# Fitting a nanobody to a helix and a strand of Peptidase M15A

How does a binder cover a surface where greasy side chains sit among charged ones? This site on Peptidase M15A posed that problem: a helix mixed leucine, methionine and valine with lysine and arginine, while a neighboring strand presented backbone groups capable of hydrogen bonding. Burying nonpolar surface generally pays, but stripping water from a polar group is costly unless a new partner replaces it.

The target sequence: MIQTKNFNPNTDKKLLCTCGHAECDKRSVNQETLDAIQRVRNDYGRPMNITSGGRCSNHPNEVHKSKPGDHQKCFAVDVAYKTTLERNKLMVLAGRHGATRVAFGKSFVHMAWTPTSDKSVPTWEY

The starting nanobody: ELQLVESGGGLVQAGGSLTVSCAASGFTFRKFLIGWSRQAPGKERELVAMINSNGIAAYADTVEGRFTISRDNAKNTLYLQMNSLKPEDTAMYYCVAFSLRALRRLDNNSQYWGQGTQVTVSG

In silico complex, binder last:
Amino acid sequence: MIQTKNFNPNTDKKLLCTCGHAECDKRSVNQETLDAIQRVRNDYGRPMNITSGGRCSNHPNEVHKSKPGDHQKCFAVDVAYKTTLERNKLMVLAGRHGATRVAFGKSFVHMAWTPTSDKSVPTWEY
Amino acid sequence: ELQLVESGGGLVQAGGSLTVSCAASGFTFRKFLIGWSRQAPGKERELVAMINSNGIAAYADTVEGRFTISRDNAKNTLYLQMNSLKPEDTAMYYCVAFSLRALRRLDNNSQYWGQGTQVTVSG
């Protein structure tokens, strides 16, 4: 896997599964997703605090799912935010750079490049 | 002038479904990130869902898998389909719009709000 300017799976532990399970494969986000979050980072203009990346099937948030989610398929990251402005900027930039699924919690934005049956993700005009 | 008018709220039993609508006027619809917020009595308002001009939606984790946001560009109308409703979903539901131009500058966040529509879920 080729690291990007701001994201390196060898040093950025949260890009990998961190569950600690004995059978954890320590899977990372895939190359397409890594490159996409770098494009988001470039436009965001400041550090993105990755709080979750790849998740193995034994991850506590995954063990109860009937089908693998975006993290288990290695298409997704969760990015921390502190303000409404940060949340909105991250959501918009994820979509601009091809995210096919976006979700949010009280302190994070989930962004994923999971393949769909739709055409390529469009860009927004500002 | 931008106007957002919600409708479709009402009383529904837990486990039921309801769709609320938002009629938007006075703006170029695709220039905004549009969505739904809600406020329960005594609680802070909470963003529920957002949708961009190409149909990519984002949801709060509290409504994941239960709510679907959509928009009809020909009617300038935004929808929120709410399924598997819980008493905790009881709130005033507001249509909200954020200027994409303001977000591009990264230093301003202009918000436009409707008057709200009440959704009450009885258990």
């Amino acid at each position: 896997m080729i690291q990007t300017k701001n994201f390196n799976p060898n040093t950025d532990k949260k890009l990998l599964c961190t569950c600690g399970h004995a059978e954890c494969d320590k899977r990372s986000v895939n190359q397409e997703t890594l490159d996409a979050i770098q494009r988001v980072r470039n436009d965001y203009g400041r550090p993105m605090n990755i709080t979750s990346g790849g998740r193995c099937s034994n991850h506590p948030n995954e063990v109860h799912k009937s089908k693998p989610g975006d993290h288990q398929k290695c298409f997704a990251v969760d990015v921390a935010y502190k303000t409404t402005l940060e949340r909105n900027k991250l959501m918009v930039l994820a979509g601009r750079h091809g995210a096919t699924r976006v979700a949010f919690g009280k302190s994070f934005v989930h962004m994923a490049w999971t393949p769909t049956s739709d055409k390529s993700v469009p860009t927004w005009e500002y | 002038e931008l106007q957002l008018v919600e409708s479709g709220g009402g009383l529904v039993q837990a486990g039921g479904s309801l769709t609320v609508s938002c009629a938007a006027s006075g703006f170029t619809f695709r220039k905004f990130l549009i969505g739904w917020s809600r406020q329960a009595p005594g609680k802070e308002r909470e963003l529920v869902a957002m949708i961009n001009s190409n149909g990519i939606a984002a949801y709060a984790d509290t409504v994941e898998g239960r709510f679907t946001i959509s928009r009809d560009n020909a009617k300038n109308t935004l929808y929120l389909q709410m399924n598997s409703l819980k008493p905790e979903d009881t709130a005033m539901y507001y249509c909200v719009a954020f200027s994409l131009r303001a977000l591009r500058r990264l230093d301003n966040n202009s918000q436009y709000w409707g008057q709200g529509t009440q959704v009450t879920v009885s258990g």

Every structure here, and every gain, loss or tie, was estimated by computation rather than measured. Residues are numbered sequentially along each chain, without an antibody numbering scheme.

At the start, the binder's CDR3 loop lay along the target helix, meeting L85, N88, K89 and V92. CDR2 and nearby framework residues covered target M91 on that helix and V102 and F104 on the strand. Each design made one edit to the best design so far and was compared with it.

## 1. Q to L at position 111

In CDR3, binder Q111 only grazed target T84. With leucine there, the modelled interface deteriorated, and the binder could not be placed with confidence. So faint a contact did not explain the loss, though a largely exposed position may have suited a polar amide better.

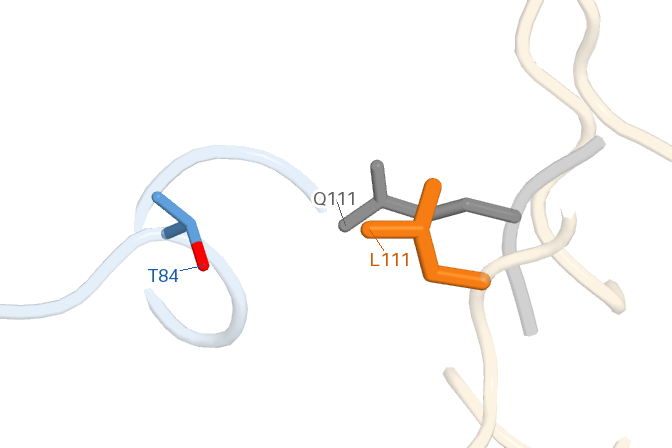
Q to L at binder position 111 beside target T84, with the old side chain gray, the new one orange and target residues blue. Throughout, dashed lines are the polar contacts of just the one model drawn; some don't hold up in repeat predictions, and the text doesn't count them.

## 2. L to T at position 33

Binder L33, in CDR1, brushed against target V92 before being exchanged for threonine. The modelled interface deteriorated, leaving no reliable pose. Threonine is shorter, more polar and branched nearer the backbone, so it may have been a poorer neighbor for that valine.

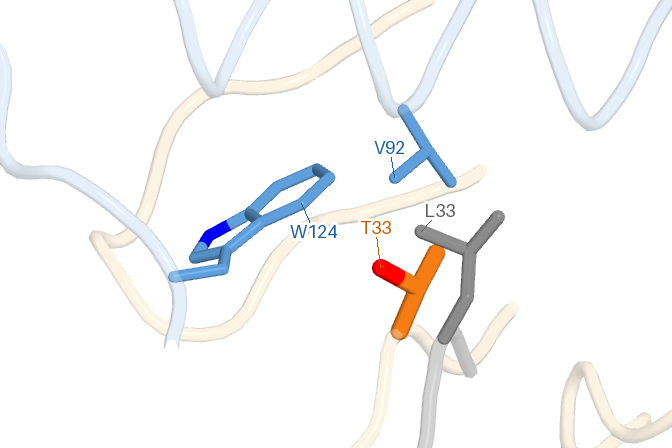
L to T at position 33, laid onto the earlier design's pose, with target V92 and W124.

## 3. N to V at position 109

Valine replaced N109, a CDR3 residue resting against target L85. This edit made the modelled interface deteriorate, and the binder's placement became uncertain. Although valine is chemically a natural partner for leucine, it tolerates fewer backbone shapes than asparagine and may have strained the loop.

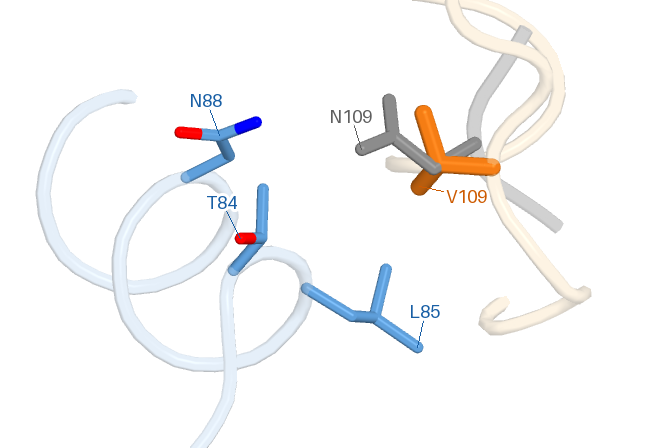
N to V at position 109, with target T84, L85 and N88.

## 4. N to Y at position 54

CDR2's N54, in marginal contact with target V121 and W124, became tyrosine. The modelled interface held about steady, so the starting design was retained. The ring lay against target R96, and binder M50 and F98 gained contact with target N88, while binder N109 lost L85. These shifts may have cancelled out.

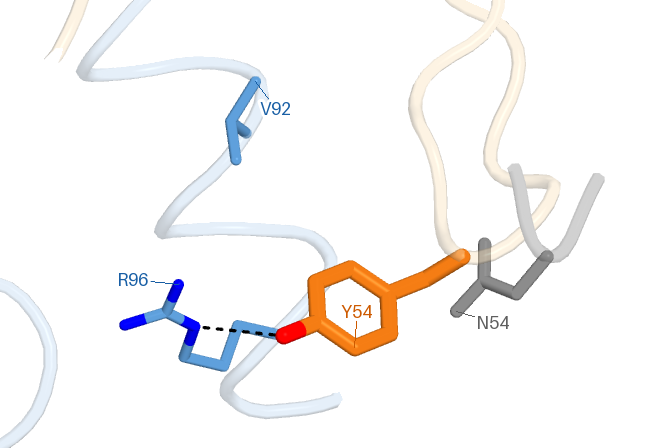
N to Y at position 54, with the old binder laid onto the new pose, near target V92 and R96.

## 5. N to P at position 108

Proline took the place of N108, which skimmed target L85 from CDR3. The modelled interface improved, making this the best design so far. P108 settled against L85, although binder N109 gave up that leucine and binder N52 lost target W124. Proline offers a compact nonpolar ring and restricts the backbone, so it plausibly provided both a contact and a steadier loop.

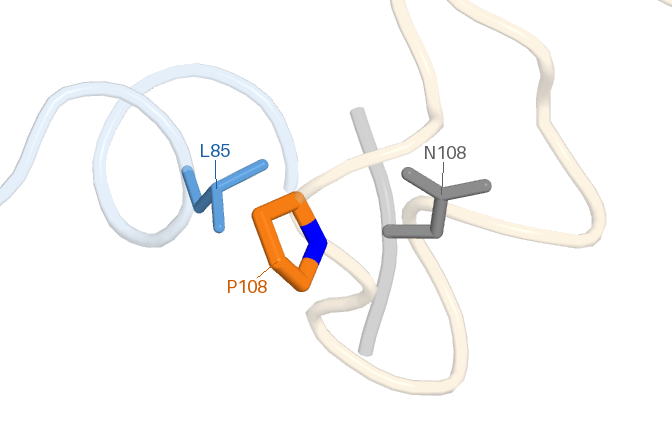
N to P at position 108, next to target L85.

## 6. P to L at position 108

That proline, seated against target L85, was then changed to leucine. The modelled interface deteriorated sharply, and no dependable pose emerged. Nonpolar character alone was evidently insufficient. Since proline outranked both asparagine and leucine, its ring shape or its restraint on the backbone probably mattered, and P108 stayed.

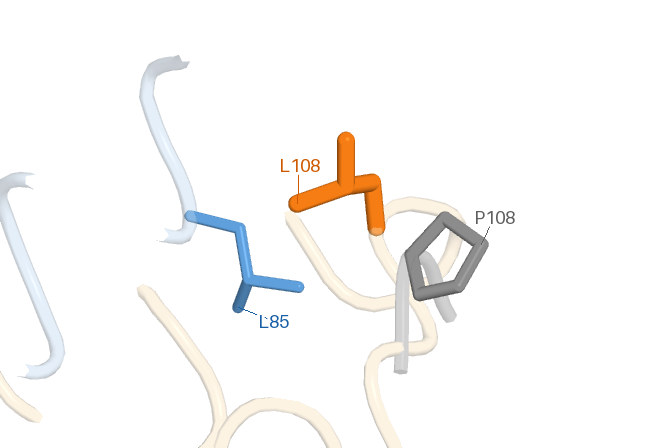
P to L at position 108, next to target L85.

## 7. D to Y at position 107

The adjacent binder residue, D107, had only a glancing contact with target L85. Substituting tyrosine brought a large deterioration of the modelled interface, with the binder's position left unresolved. The contacts offered no explanation; the small, charged aspartate may have helped shape CDR3.

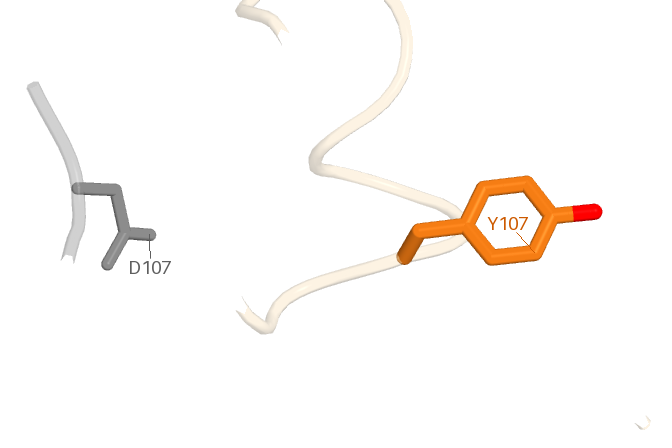
D to Y at position 107, laid onto the earlier design's pose, with no target residue near enough to draw.

## 8. L to R at position 106

Arginine was substituted for CDR3's L106, which nestled among target R46, L85 and K89. The modelled interface deteriorated, and no trustworthy placement was found. Leucine can lie along the carbon stems of arginine and lysine without adding charge, whereas the new arginine was probably repelled by their positive tips.

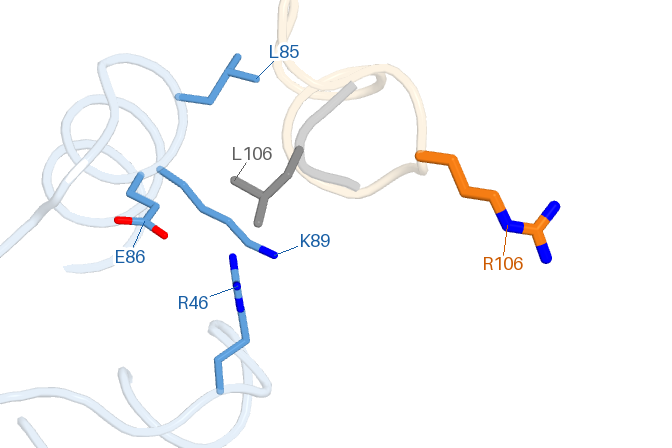
L to R at position 106, laid onto the earlier design's pose, with target R46, L85, E86 and K89.

## 9. N to Y at position 54

The tyrosine edit recurred, now with P108 present and binder N54 resting on target W124. Again the modelled interface was essentially unchanged, and asparagine was kept. Y54 met target R96 as before. Aromatic rings often pair well with arginine, but here one contact seemed merely to replace another.

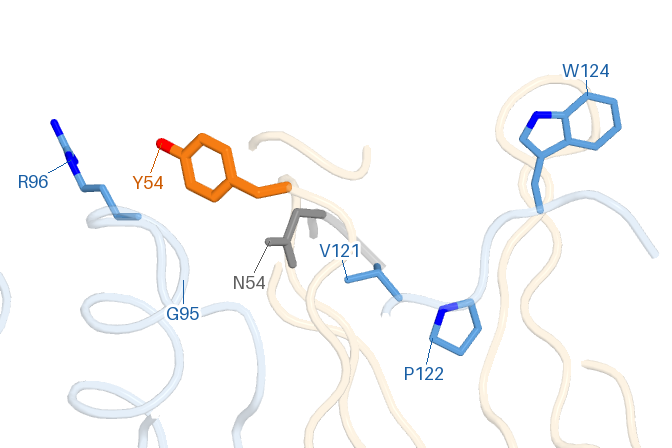
N to Y at position 54, with target G95, R96, V121, P122 and W124.

## 10. L to K at position 100

In the best design so far, CDR3's L100 lay against target V92 and Y126. When it became lysine, the modelled interface deteriorated severely, and the binder had no well-defined placement. In this setting, lysine likely brought a charge against nonpolar surface, on a helix already rich in positive residues.

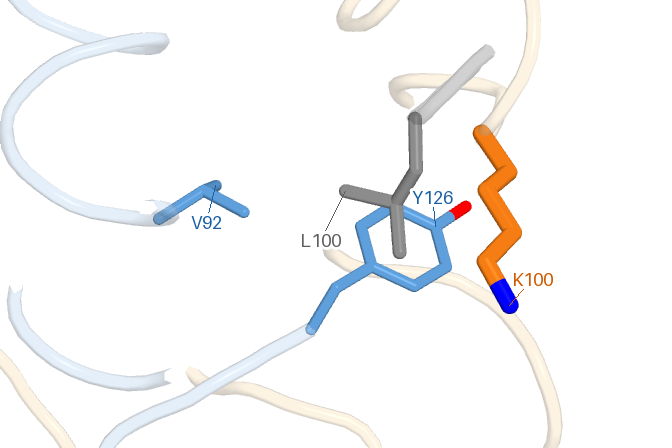
L to K at position 100, with target V92 and Y126.

## 11. L to F at position 100

Phenylalanine was tried in place of the same leucine, which still contacted target V92 and Y126. Here too the deterioration of the modelled interface was large, and the pose was uncertain. With the loop sitting this close to the target, a broad, rigid ring may not have fitted where leucine did.

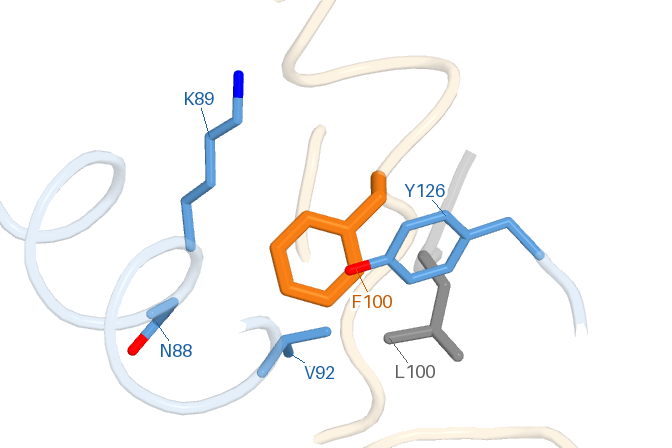
L to F at position 100, laid onto the earlier design's pose, with target N88, K89, V92 and Y126.

## 12. R to L at position 104

Binder R104, in CDR3, made a backbone hydrogen bond to target K89. With leucine in its place, the modelled interface improved greatly, and the edit was carried forward alongside P108.

L104 kept the hydrogen bond and laid its side chain against target K89 and L93. Its neighbor, binder L103, gained contacts with K89 and V92. Removing a positive charge near the lysine while adding nonpolar surface probably let the loop sit more snugly on the helix.

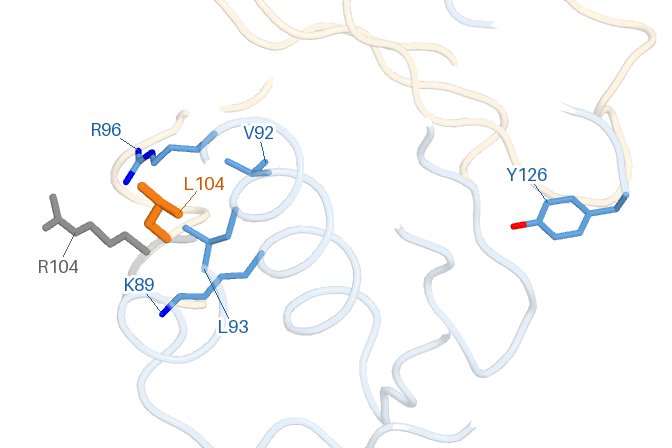
R to L at position 104, with target K89, V92, L93, R96 and Y126.

## 13. A to K at position 57

Lysine replaced A57, a small CDR2 residue just within reach of target V102 and P122. The modelled interface deteriorated. K57 did reach target W124, but that contact apparently failed to repay the cost of accommodating a long, charged side chain.

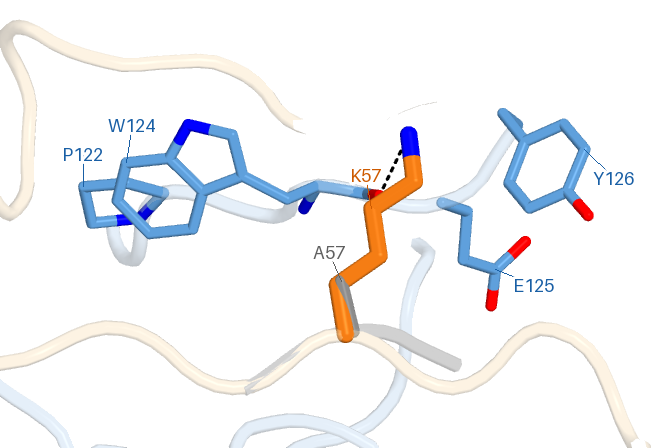
A to K at position 57, with target P122, W124, E125 and Y126.

## 14. N to L at position 52

By now, CDR2's N52 made only slight contact with target G95. Changing it to leucine improved the modelled interface, and L52 joined L104 and P108 in the best design so far.

The leucine fitted against target M91, V92 and V102, a nonpolar patch spanning helix and strand that likely suited it better than an amide. Binder N54 also came to rest on target G95 and formed hydrogen bonds to the backbones of G95 and A99, so part of the benefit may have been indirect.

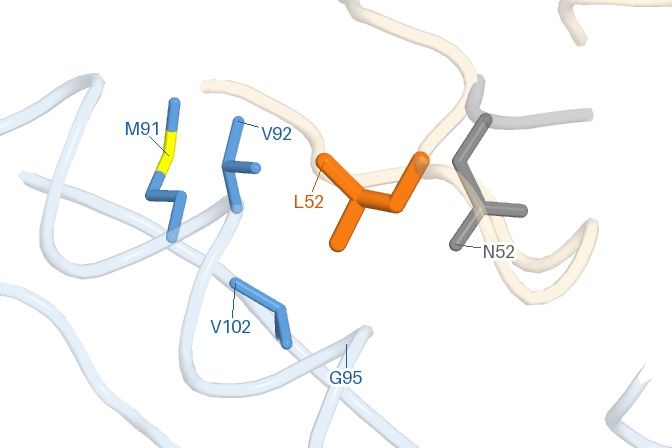
N to L at position 52, with target M91, V92, G95 and V102.

## 15. Y to I at position 59

Binder Y59, in CDR2, was hydrogen bonded backbone to backbone with target V102 and F104. Isoleucine left the modelled interface about level and was not adopted. Those bonds persisted, though binder M50 lost its contact with target M91. Main-chain pairing presumably tolerated either side chain, as both suit an extended strand.

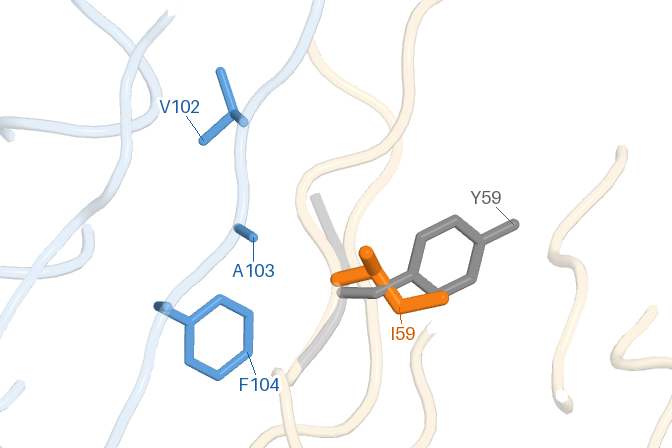
Y to I at position 59, with target V102, A103 and F104.

## 16. S to Q at position 53

S53 in CDR2 had no consistent contact with the target. Lengthening it to glutamine made no appreciable difference to the modelled interface, so serine remained. Q53 formed a hydrogen bond to target R96, but such a bond may have earned little if both partners were already well served by water.

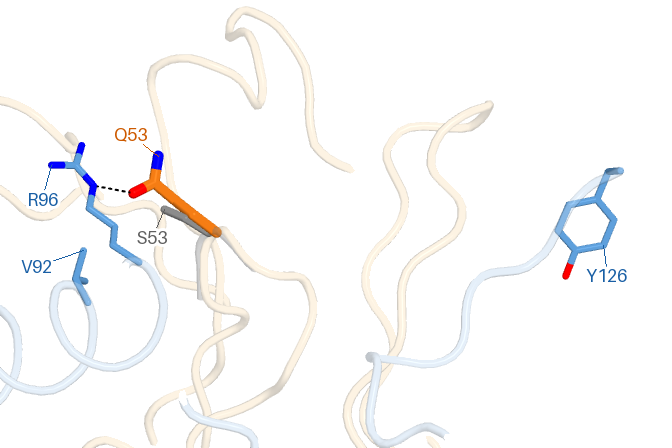
S to Q at position 53, with target V92, R96 and Y126.

## 17. L to H at position 100

Histidine replaced binder L100, which at this stage only skirted target V92 and R96. The modelled interface stayed much the same, and leucine was retained. H100 made similarly faint contacts. The position may have become more tolerant as its contact loosened, but lysine and phenylalanine were tried in an earlier design, so the effects of side chain and setting could not be separated.

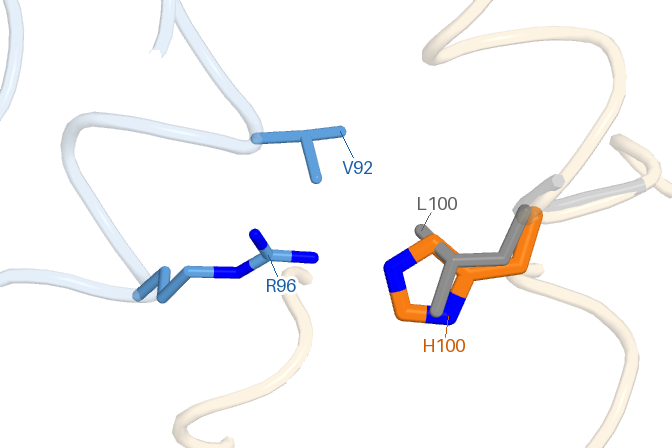
L to H at position 100, with target V92 and R96.

## 18. M to Y at position 50

CDR2's M50, lying against target N88 and M91, was changed to tyrosine. A steep deterioration of the modelled interface followed. Y50 retained M91 but lost N88. Binder L100 and L104 gained contact with target V92 and K89 respectively, while binder D61 stopped packing against F104 and binder L103 lost V92. The stiff ring may have displaced its surroundings where flexible methionine could adapt.

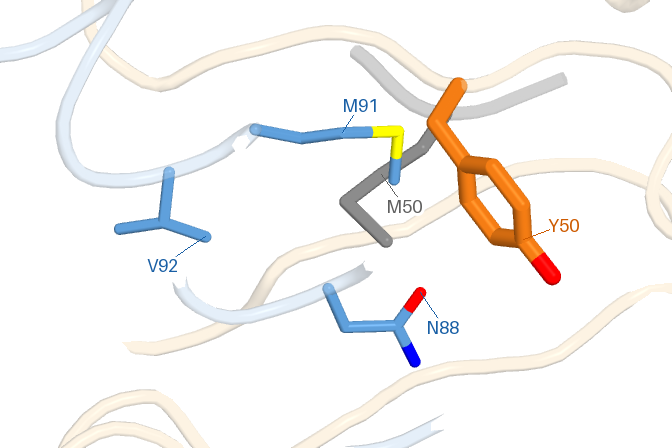
M to Y at position 50, with target N88, M91 and V92.

## The best design and what the predictions favor

Design 14 was the best overall. It combined N to L at position 52, R to L at position 104 and N to P at position 108. Its modelled interface was greatly improved over the start and was predicted with confidence.

Its sequence: ELQLVESGGGLVQAGGSLTVSCAASGFTFRKFLIGWSRQAPGKERELVAMILSNGIAAYADTVEGRFTISRDNAKNTLYLQMNSLKPEDTAMYYCVAFSLRALLRLDPNSQYWGQGTQVTVSG

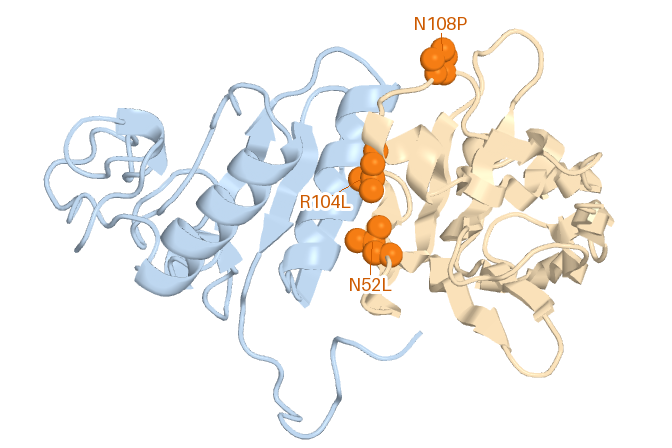
The whole final complex, with the target pale blue, the binder pale orange and side chains that differ from the start as orange spheres.

Along the target helix, the predictions favor nonpolar CDR3 side chains of moderate size. Binder L103 covered target N88, K89 and V92, L104 reached L93, and L106 lay among R46, L85 and K89. Position 108, against target L85, did best with proline.

Between helix and strand, they favor leucine at binder position 52, flexible methionine at 50, and keeping L33 beside target V92. Along the strand, they favor backbone pairing from binder positions 59 and 61, with binder L47, A58 and A60 gathered around target F104. Binder I56 against T100 and R101, and a salt bridge from binder E64 to R101, completed that side, though neither was varied.

The predictions argue against positive charge at binder positions 57, 104 and 106, tyrosine at 50 or 107, and lysine or phenylalanine at 100 when it sits close to the target. They also favor leaving N109 and Q111 polar. The alternatives tried at 53, 54 and 59 were tolerated without benefit. Overall, this target is predicted to prefer well-fitted aliphatic side chains on its helix and an intact backbone pairing with its strand.